An arginine on a helix, flanked by glutamates, marks one end of the site on this bacterial PepSY domain-containing protein. The site continues across a short helix, strands and loops rich in lysines and acidic residues. The binder is an antibody Fv. All structures and binding effects here are calculated predictions that only experiments could confirm.

Target, possibly one domain of the protein: MKHLLLIGALLLSFSSFAGPGGGHSHGHGHSHSKKSISKEKTSEIGRYHVERLIKAGKIDASWKSSTLDKSEKKKFGKKTEWVVTFDNEKGVKGKKLYIFLKLSGEFVAANFTGK

Starting design: VH: DVHLQESGPGLVKPSQSLSLTCYVTGYSMFKVAPWTWIRQFPGNKLEWMGYILFLGTTYYNPSLKNRISITRDTSKNQFFLKLNSVTAEDTASYYCAAYMKYKGVSALYWGQGTTLTVSS VL: QIVLTQSPAIMSASPGEKVTLTCSASSTIKYNALYWYQQKPGSSPKLWIYSTSNLVSGVPARFSGSGSGTSYSLTISSLEAEDGASYFCHQDSSDHETFGGGTKLEIK

In silico complex, binder last:
Amino acid sequence: MKHLLLIGALLLSFSSFAGPGGGHSHGHGHSHSKKSISKEKTSEIGRYHVERLIKAGKIDASWKSSTLDKSEKKKFGKKTEWVVTFDNEKGVKGKKLYIFLKLSGEFVAANFTGK
Amino acid sequence: DVHLQESGPGLVKPSQSLSLTCYVTGYSMFKVAPWTWIRQFPGNKLEWMGYILFLGTTYYNPSLKNRISITRDTSKNQFFLKLNSVTAEDTASYYCAAYMKYKGVSALYWGQGTTLTVSS
Amino acid sequence: QIVLTQSPAIMSASPGEKVTLTCSASSTIKYNALYWYQQKPGSSPKLWIYSTSNLVSGVPARFSGSGSGTSYSLTISSLEAEDGASYFCHQDSSDHETFGGGTKLEIK
């Protein structure tokens, strides 16, 4: 599944919002551990991005009262990512917002489809 | 699971400021938003006072905008109300509330309330 | 700011009667974001009906909610003594939320 269709060139599409670091490999920490951040931490990061996207005008203000649905790891091809899902019964473009994070917590994309 | 508890002085003199704290337990403040203050006057009328979001953005009732301040401390799971220049008309029960999803329903869920009296 | 009007402020009815409480809005309520709260003396308001017509789990089936646009109602099909309470409507369709003035329902 493609997040932007995480196709950076057409960021005006409704389907996804890509992070600024898209297209770079980010897997080179100095630690001997390549572990994922905790599920609890993904929820905090997800809330930060919901409010950032409202402030940036990427999603409408009704998302201010969105609630955490779940946070889970999913595979997209060979990569595993966190998908943090928020619910909003007022959502015009969809009632769920999906925020995709690398296992490190780095923002990848957001969309209303989960793909 | 989520419990909201208001705490404050009970009595404030006219022209002073009232300050209230909401203690949130059972849920982290980043999982739900907005965090809200509501008051109920003698005679049962309810007034939405305002709310604060996780990153600190605030929205206030226009009738209170010049006197109200809502702040939060996410590390303590607490948020605060300050209302300046109070008069007897500010005598009310004060509630904190959080917008959360409980049993599939997203709405405001309320604390028990605390009564605040403004008197000479 | 959307003004919600509930009239009358006090209503009396006997057990078994059908009761309808009204809530009028000064402008259209978006997103179905109209809610009803029940409050008994000594307690905080409790969510009773959400999104215009949906009963909260545990609310008796004799309660219903309806409406659209600027006109909304809460109906009790056959009043019971335990239904005596104050009922408030609430809207959250904009950045500034509001409550109605409430209707106190008294049991004769």

The prefixes H: and L: mark the binder's heavy and light chains, and residues without a prefix belong to the target. Numbering is sequential along each chain.

## Trial 1: H:30

The edit F to R at position H:30, in CDR-H1, is likely to be strongly detrimental to binding relative to the starting design. H:F30 rests against helix residues E40, S43, E44 and R47, and forms a backbone hydrogen bond with R47. The arginine variant has no reliable placement on the target, so its contacts cannot be read. A positive charge beside R47 may be unwelcome despite the nearby glutamates. The edit is dropped.

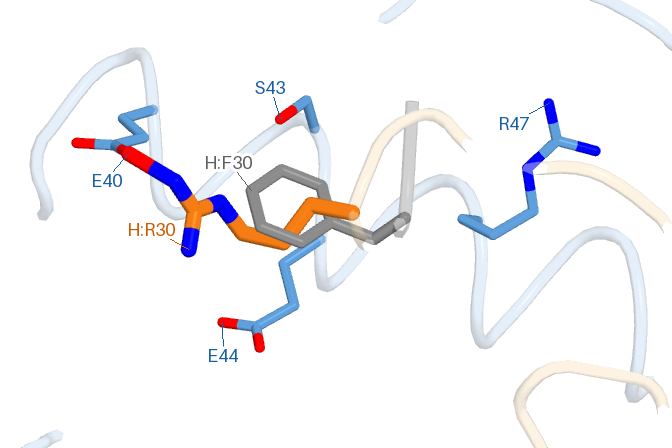
F to R at H:30 near E40, S43, E44 and R47, with the old side chain gray, the new one orange and target residues blue. Each close-up shows one of several predicted models, with close polar atoms joined by dashes; some don't hold up in repeat predictions, and the text doesn't count them.

## Trial 2: H:53 and H:99

Per the model, L to R at position H:53 with Y to L at position H:99 probably impairs recognition severely. H:L53 in CDR-H2 lies against K64, and H:Y99 in CDR-H3 against S65. Again the bound arrangement is too uncertain to interpret. Repulsion between arginine and K64 is plausible, but neither edit is tested alone. Both are dropped.

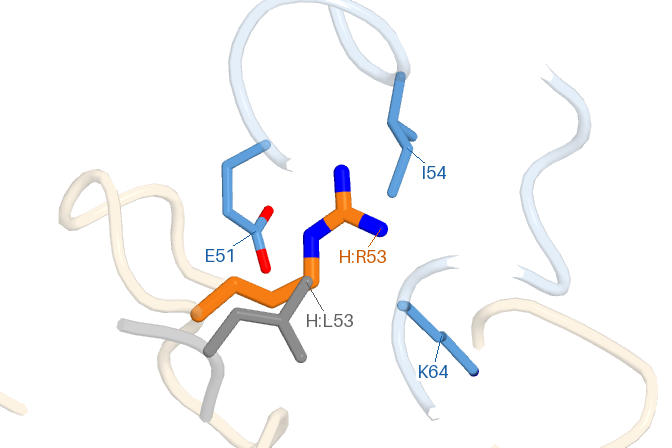
L to R at H:53, with E51, I54 and K64.

## Trial 3: H:34 and H:99

If we introduce P to I at position H:34 and Y to K at position H:99, we expect tighter binding. Both original residues contact S65. H:I34, in CDR-H1, only grazes K64 and S65, whereas H:K99 hydrogen-bonds to the S65 backbone, lies along T67 and forms a salt bridge with E89. H:K101 gains a salt bridge with D69, H:S106 a hydrogen bond to T67 and H:Y59 a contact with K64, while H:F30 and H:K31 lose some contacts. The new polar network may explain the gain, although the edits cannot be separated. Both enter the running best.

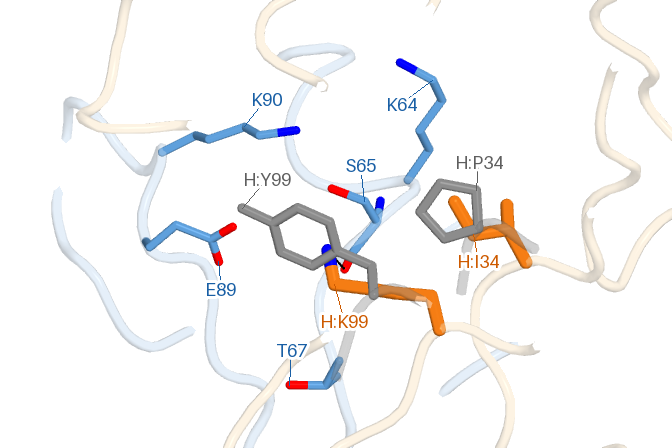
Y to K at H:99 and P to I at H:34, with K64, S65, T67, E89 and K90.

## Trial 4: L:33

The edit A to H at position L:33, in CDR-L1, is likely to be detrimental to binding relative to the running best. Alanine scarcely reaches K90, and histidine presses against it. L:N32 also gains contact with K90, and two heavy-chain contacts with K64 appear. However, L:Y31 loses its packing against K90 and L:D92 its backbone hydrogen bond there. The larger ring seems to disturb a better arrangement around this lysine, and alanine stays.

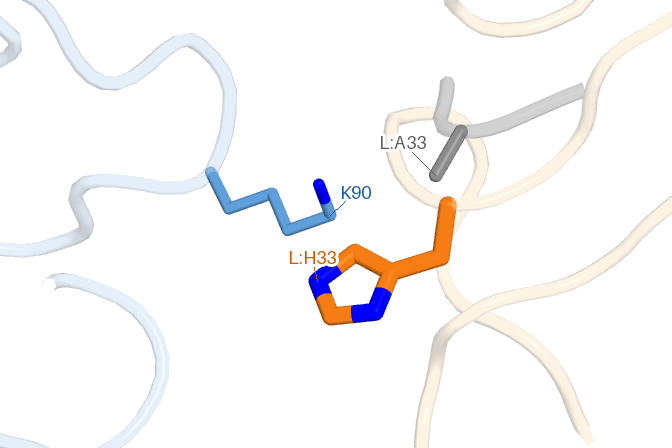
A to H at L:33, with K90.

## Trial 5: H:35

Per the model, W to S at position H:35, in CDR-H1, probably enhances recognition. Neither residue makes lasting contact with the target, so the effect appears indirect. L:Y31 gains contact with S62 and L:A33 with K90, while H:Y59 leaves K64. Removing the bulky ring may let the light-chain loop settle closer. Serine is carried forward.

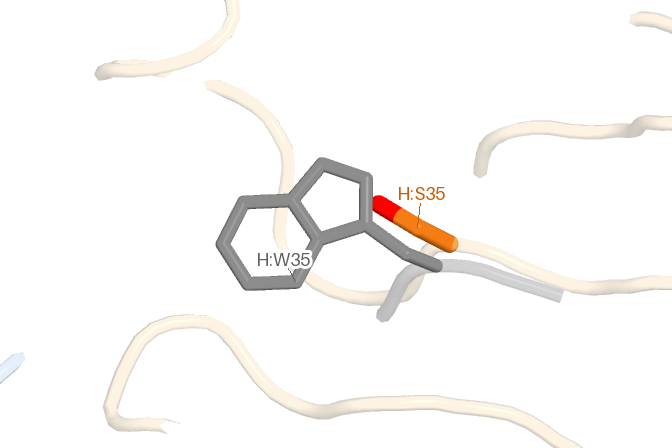
W to S at H:35, with no target residue near enough to draw.

## Trial 6: H:30

With F to M at position H:30, we expect binding to hold steady. In the running best, phenylalanine rests against E44, and methionine does the same. A flexible nonpolar chain apparently serves about as well as the ring. Phenylalanine is retained.

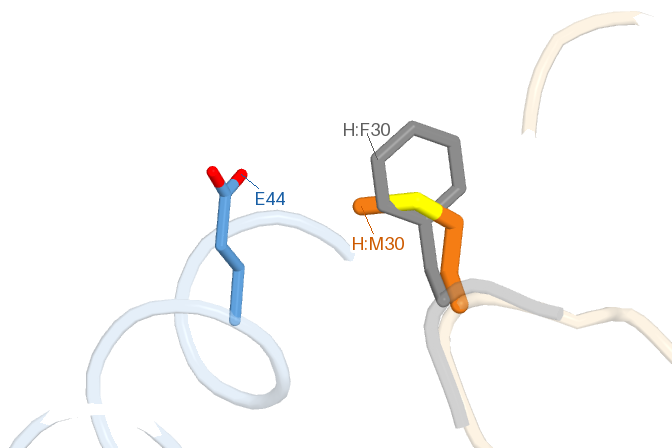
F to M at H:30, with E44.

## Trial 7: H:54 and L:31

Together, F to Y at position H:54 and Y to R at position L:31 are likely to be detrimental to binding. In CDR-H2, H:Y54 keeps the R47 contact and the backbone hydrogen bond to E51 but loses E44. In CDR-L1, L:Y31 lies against S62, K90 and V92. Arginine keeps the latter two contacts and adds a salt bridge with D60 and hydrogen bonds to S62 and the K90 backbone. These bonds may not repay the cost of stripping water from a charge beside K90, or the loss may come from H:54. Neither edit is kept.

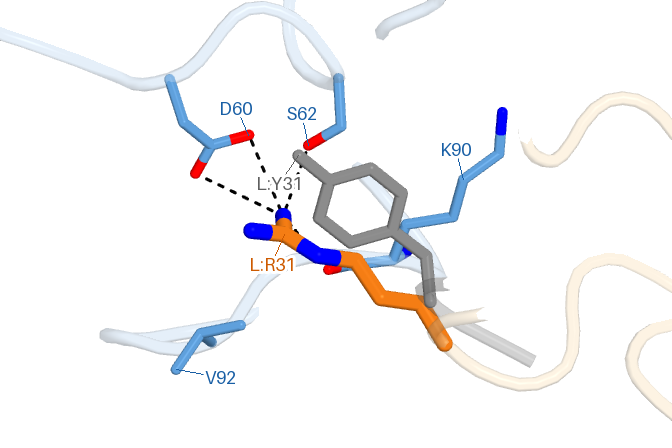
Y to R at L:31, with D60, S62, K90 and V92.

## Trial 8: L:35

Per the model, Y to F at position L:35, in CDR-L1, probably leaves recognition intact. Tyrosine only brushes E89 and K90, and phenylalanine makes no consistent contact. L:A33 also loses its contact with K90. The hydroxyl seems to contribute little in this design, and the running best is unchanged.

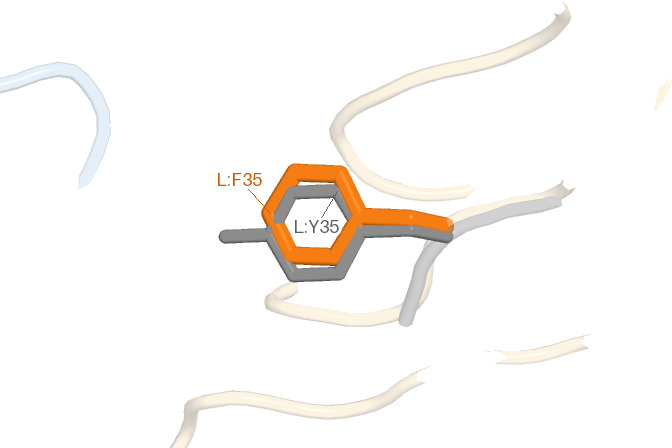
Y to F at L:35, with the old binder overlaid on the new pose and no target residue near enough to draw.

## Trial 9: H:34 and H:106

If we introduce I to Y at position H:34 and S to T at position H:106, the prediction is looser binding. Tyrosine contacts K64 and S65, as isoleucine now does. In CDR-H3, H:S106 hydrogen-bonds to T67, whereas threonine merely skims S65 and T67. H:K99 loses its S65 backbone bond, T67 contact and E89 salt bridge, and sits against S65 near the like charge of K90. Added bulk at either position may displace this lysine. Both edits are dropped.

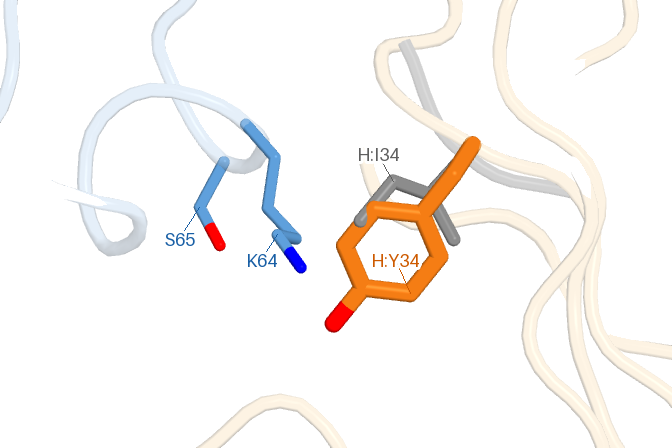
I to Y at H:34, with K64 and S65 and the old binder overlaid on the new pose.

## Trial 10: H:30

The edit F to H at position H:30 is likely to be neutral for binding relative to the running best. Phenylalanine contacts E44, while histidine contacts and hydrogen-bonds to both E40 and E44. Such bonds may largely replace bonds to water, leaving little net gain. Phenylalanine stays.

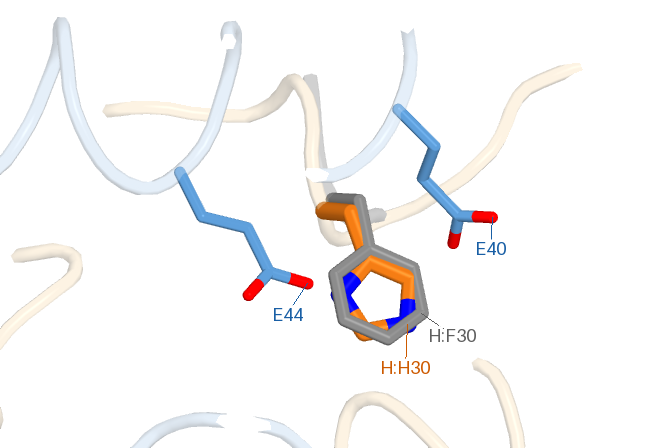
F to H at H:30, with E40 and E44 and the old binder overlaid on the new pose.

## Trial 11: H:100

Per the model, M to L at position H:100, in CDR-H3, probably leaves recognition about the same. Both side chains make only marginal contact with T67. Neighboring H:K99 loses its hydrogen bond to the S65 backbone without evident cost. Methionine is retained.

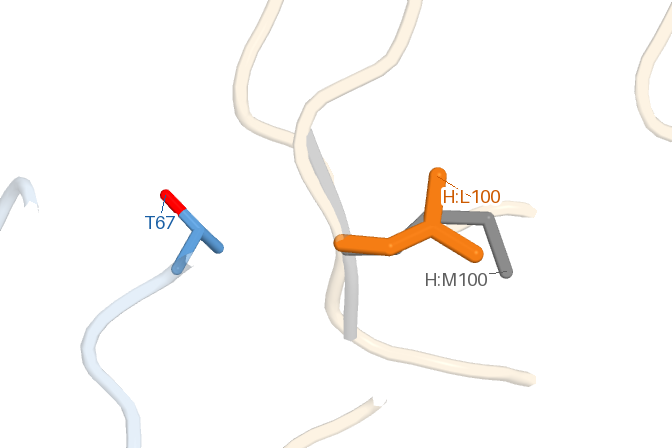
M to L at H:100, with T67.

## Trial 12: H:53

With L to Y at position H:53, we expect tighter binding. Tyrosine keeps leucine's contacts with E51 and K64 and adds a hydrogen bond to E51, whose carboxylate suits a hydroxyl donor. H:K31 regains backbone hydrogen bonds with R47 and L68, and H:F30 shifts from E44 to E40. H:F54 loses its backbone bond to E51, and H:Y51 its contact with K64. The gain may reflect this wider adjustment as much as the new bond. Tyrosine joins the running best.

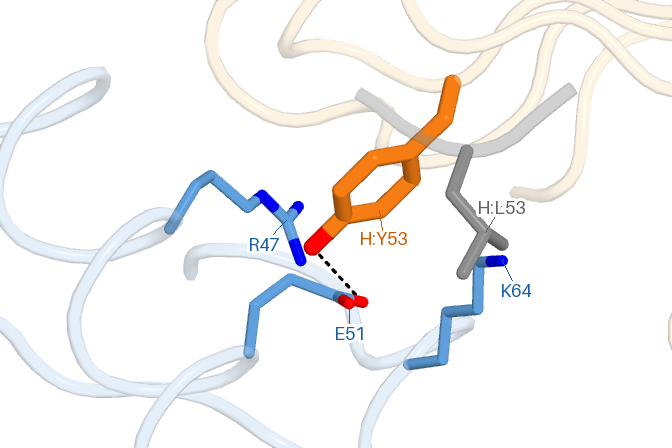
L to Y at H:53, with R47, E51 and K64.

## Trial 13: H:100

Applied to this running best, M to L at position H:100 is likely to be detrimental to binding. Both residues again hardly reach T67. H:K31 loses its hydrogen bonds with R47, L68 and D69, although H:F30 gains contact with E44, H:L55 with E51, and H:K99 a salt bridge with E89. The earlier neutrality of this edit suggests that its effect depends on the surrounding design. Methionine stays.

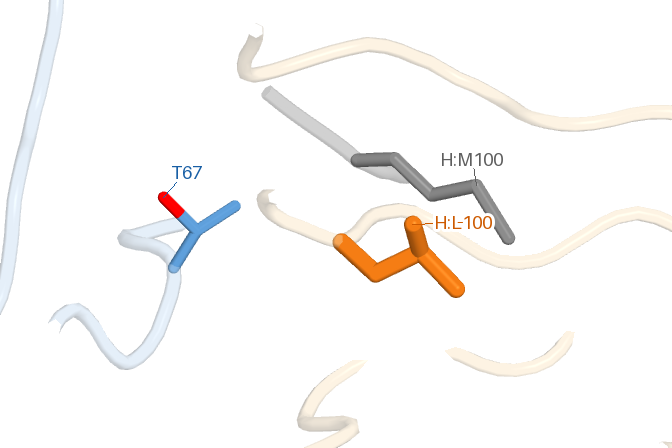
M to L at H:100, shown with T67.

## Trial 14: H:53 and H:54

Per the model, Y to A at position H:53 with F to Q at position H:54 probably enhances recognition. Alanine gives up tyrosine's contacts with E51 and K64. H:F54 lies against S43, E44 and R47, whereas glutamine contacts only R47 and hydrogen-bonds to it, as suits an amide beside a guanidinium group. H:F30 gains contact with E44, H:A33 with T67 and H:L55 with E51, while H:K31 loses the same bonds as in trial 13. Smaller side chains may seat the loop better, but the contacts do not fully explain the gain or assign it to one edit. Both are kept.

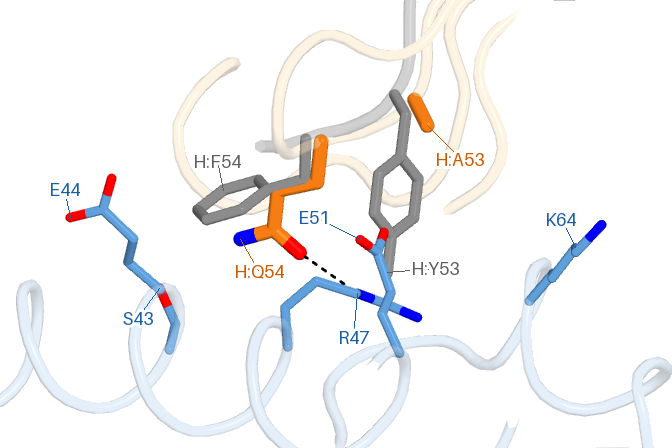
F to Q at H:54 and Y to A at H:53, with S43, E44, R47, E51 and K64.

## The overall best

The design from trial 14 is the overall best, with a confidently modelled interface and far better predicted binding than the start. Its changes are P to I at H:34, W to S at H:35, L to A at H:53, F to Q at H:54 and Y to K at H:99.

Final design: VH: DVHLQESGPGLVKPSQSLSLTCYVTGYSMFKVAISTWIRQFPGNKLEWMGYIAQLGTTYYNPSLKNRISITRDTSKNQFFLKLNSVTAEDTASYYCAAKMKYKGVSALYWGQGTTLTVSS VL: QIVLTQSPAIMSASPGEKVTLTCSASSTIKYNALYWYQQKPGSSPKLWIYSTSNLVSGVPARFSGSGSGTSYSLTISSLEAEDGASYFCHQDSSDHETFGGGTKLEIK

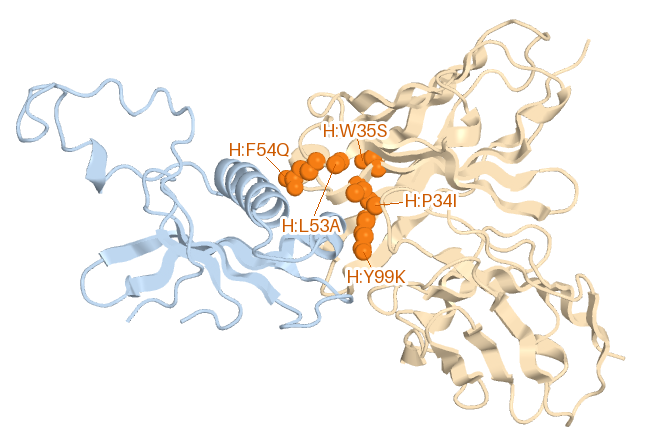
The final complex, with the target pale blue, the binder pale orange and side chains that differ from the start as orange spheres.

## What this target wants

Along the helix, the predictions favor an uncharged side chain at H:30 against E40 and E44, with phenylalanine, methionine and histidine about equal. Glutamine at H:54 engages R47, and leucine at H:55 covers R47, Y48 and E51. Tyrosine at H:53 helps beside H:F54, but the best design pairs alanine there with H:Q54.

At the strands and loops, the favored design offers complementary charges. H:K99 pairs with E89 and bonds to the S65 backbone, H:K101 pairs with D69 and D87, L:D92 with K90, and L:D95 with K64. Hydroxyls on H:S106 and L:Y35 bond to T67 and E89, while L:Y31 and a small L:A33 lie against K90. Away from direct contact, serine is favored over tryptophan at H:35.

The predictions disfavor arginine at H:30, histidine at L:33 and, in one of two settings, leucine at H:100. They also disfavor the pairs H:R53 with H:L99, H:Y54 with L:R31, and H:Y34 with H:T106, although individual responsibility is unresolved. Extra hydrogen bonds or salt bridges do not by themselves ensure better predicted binding.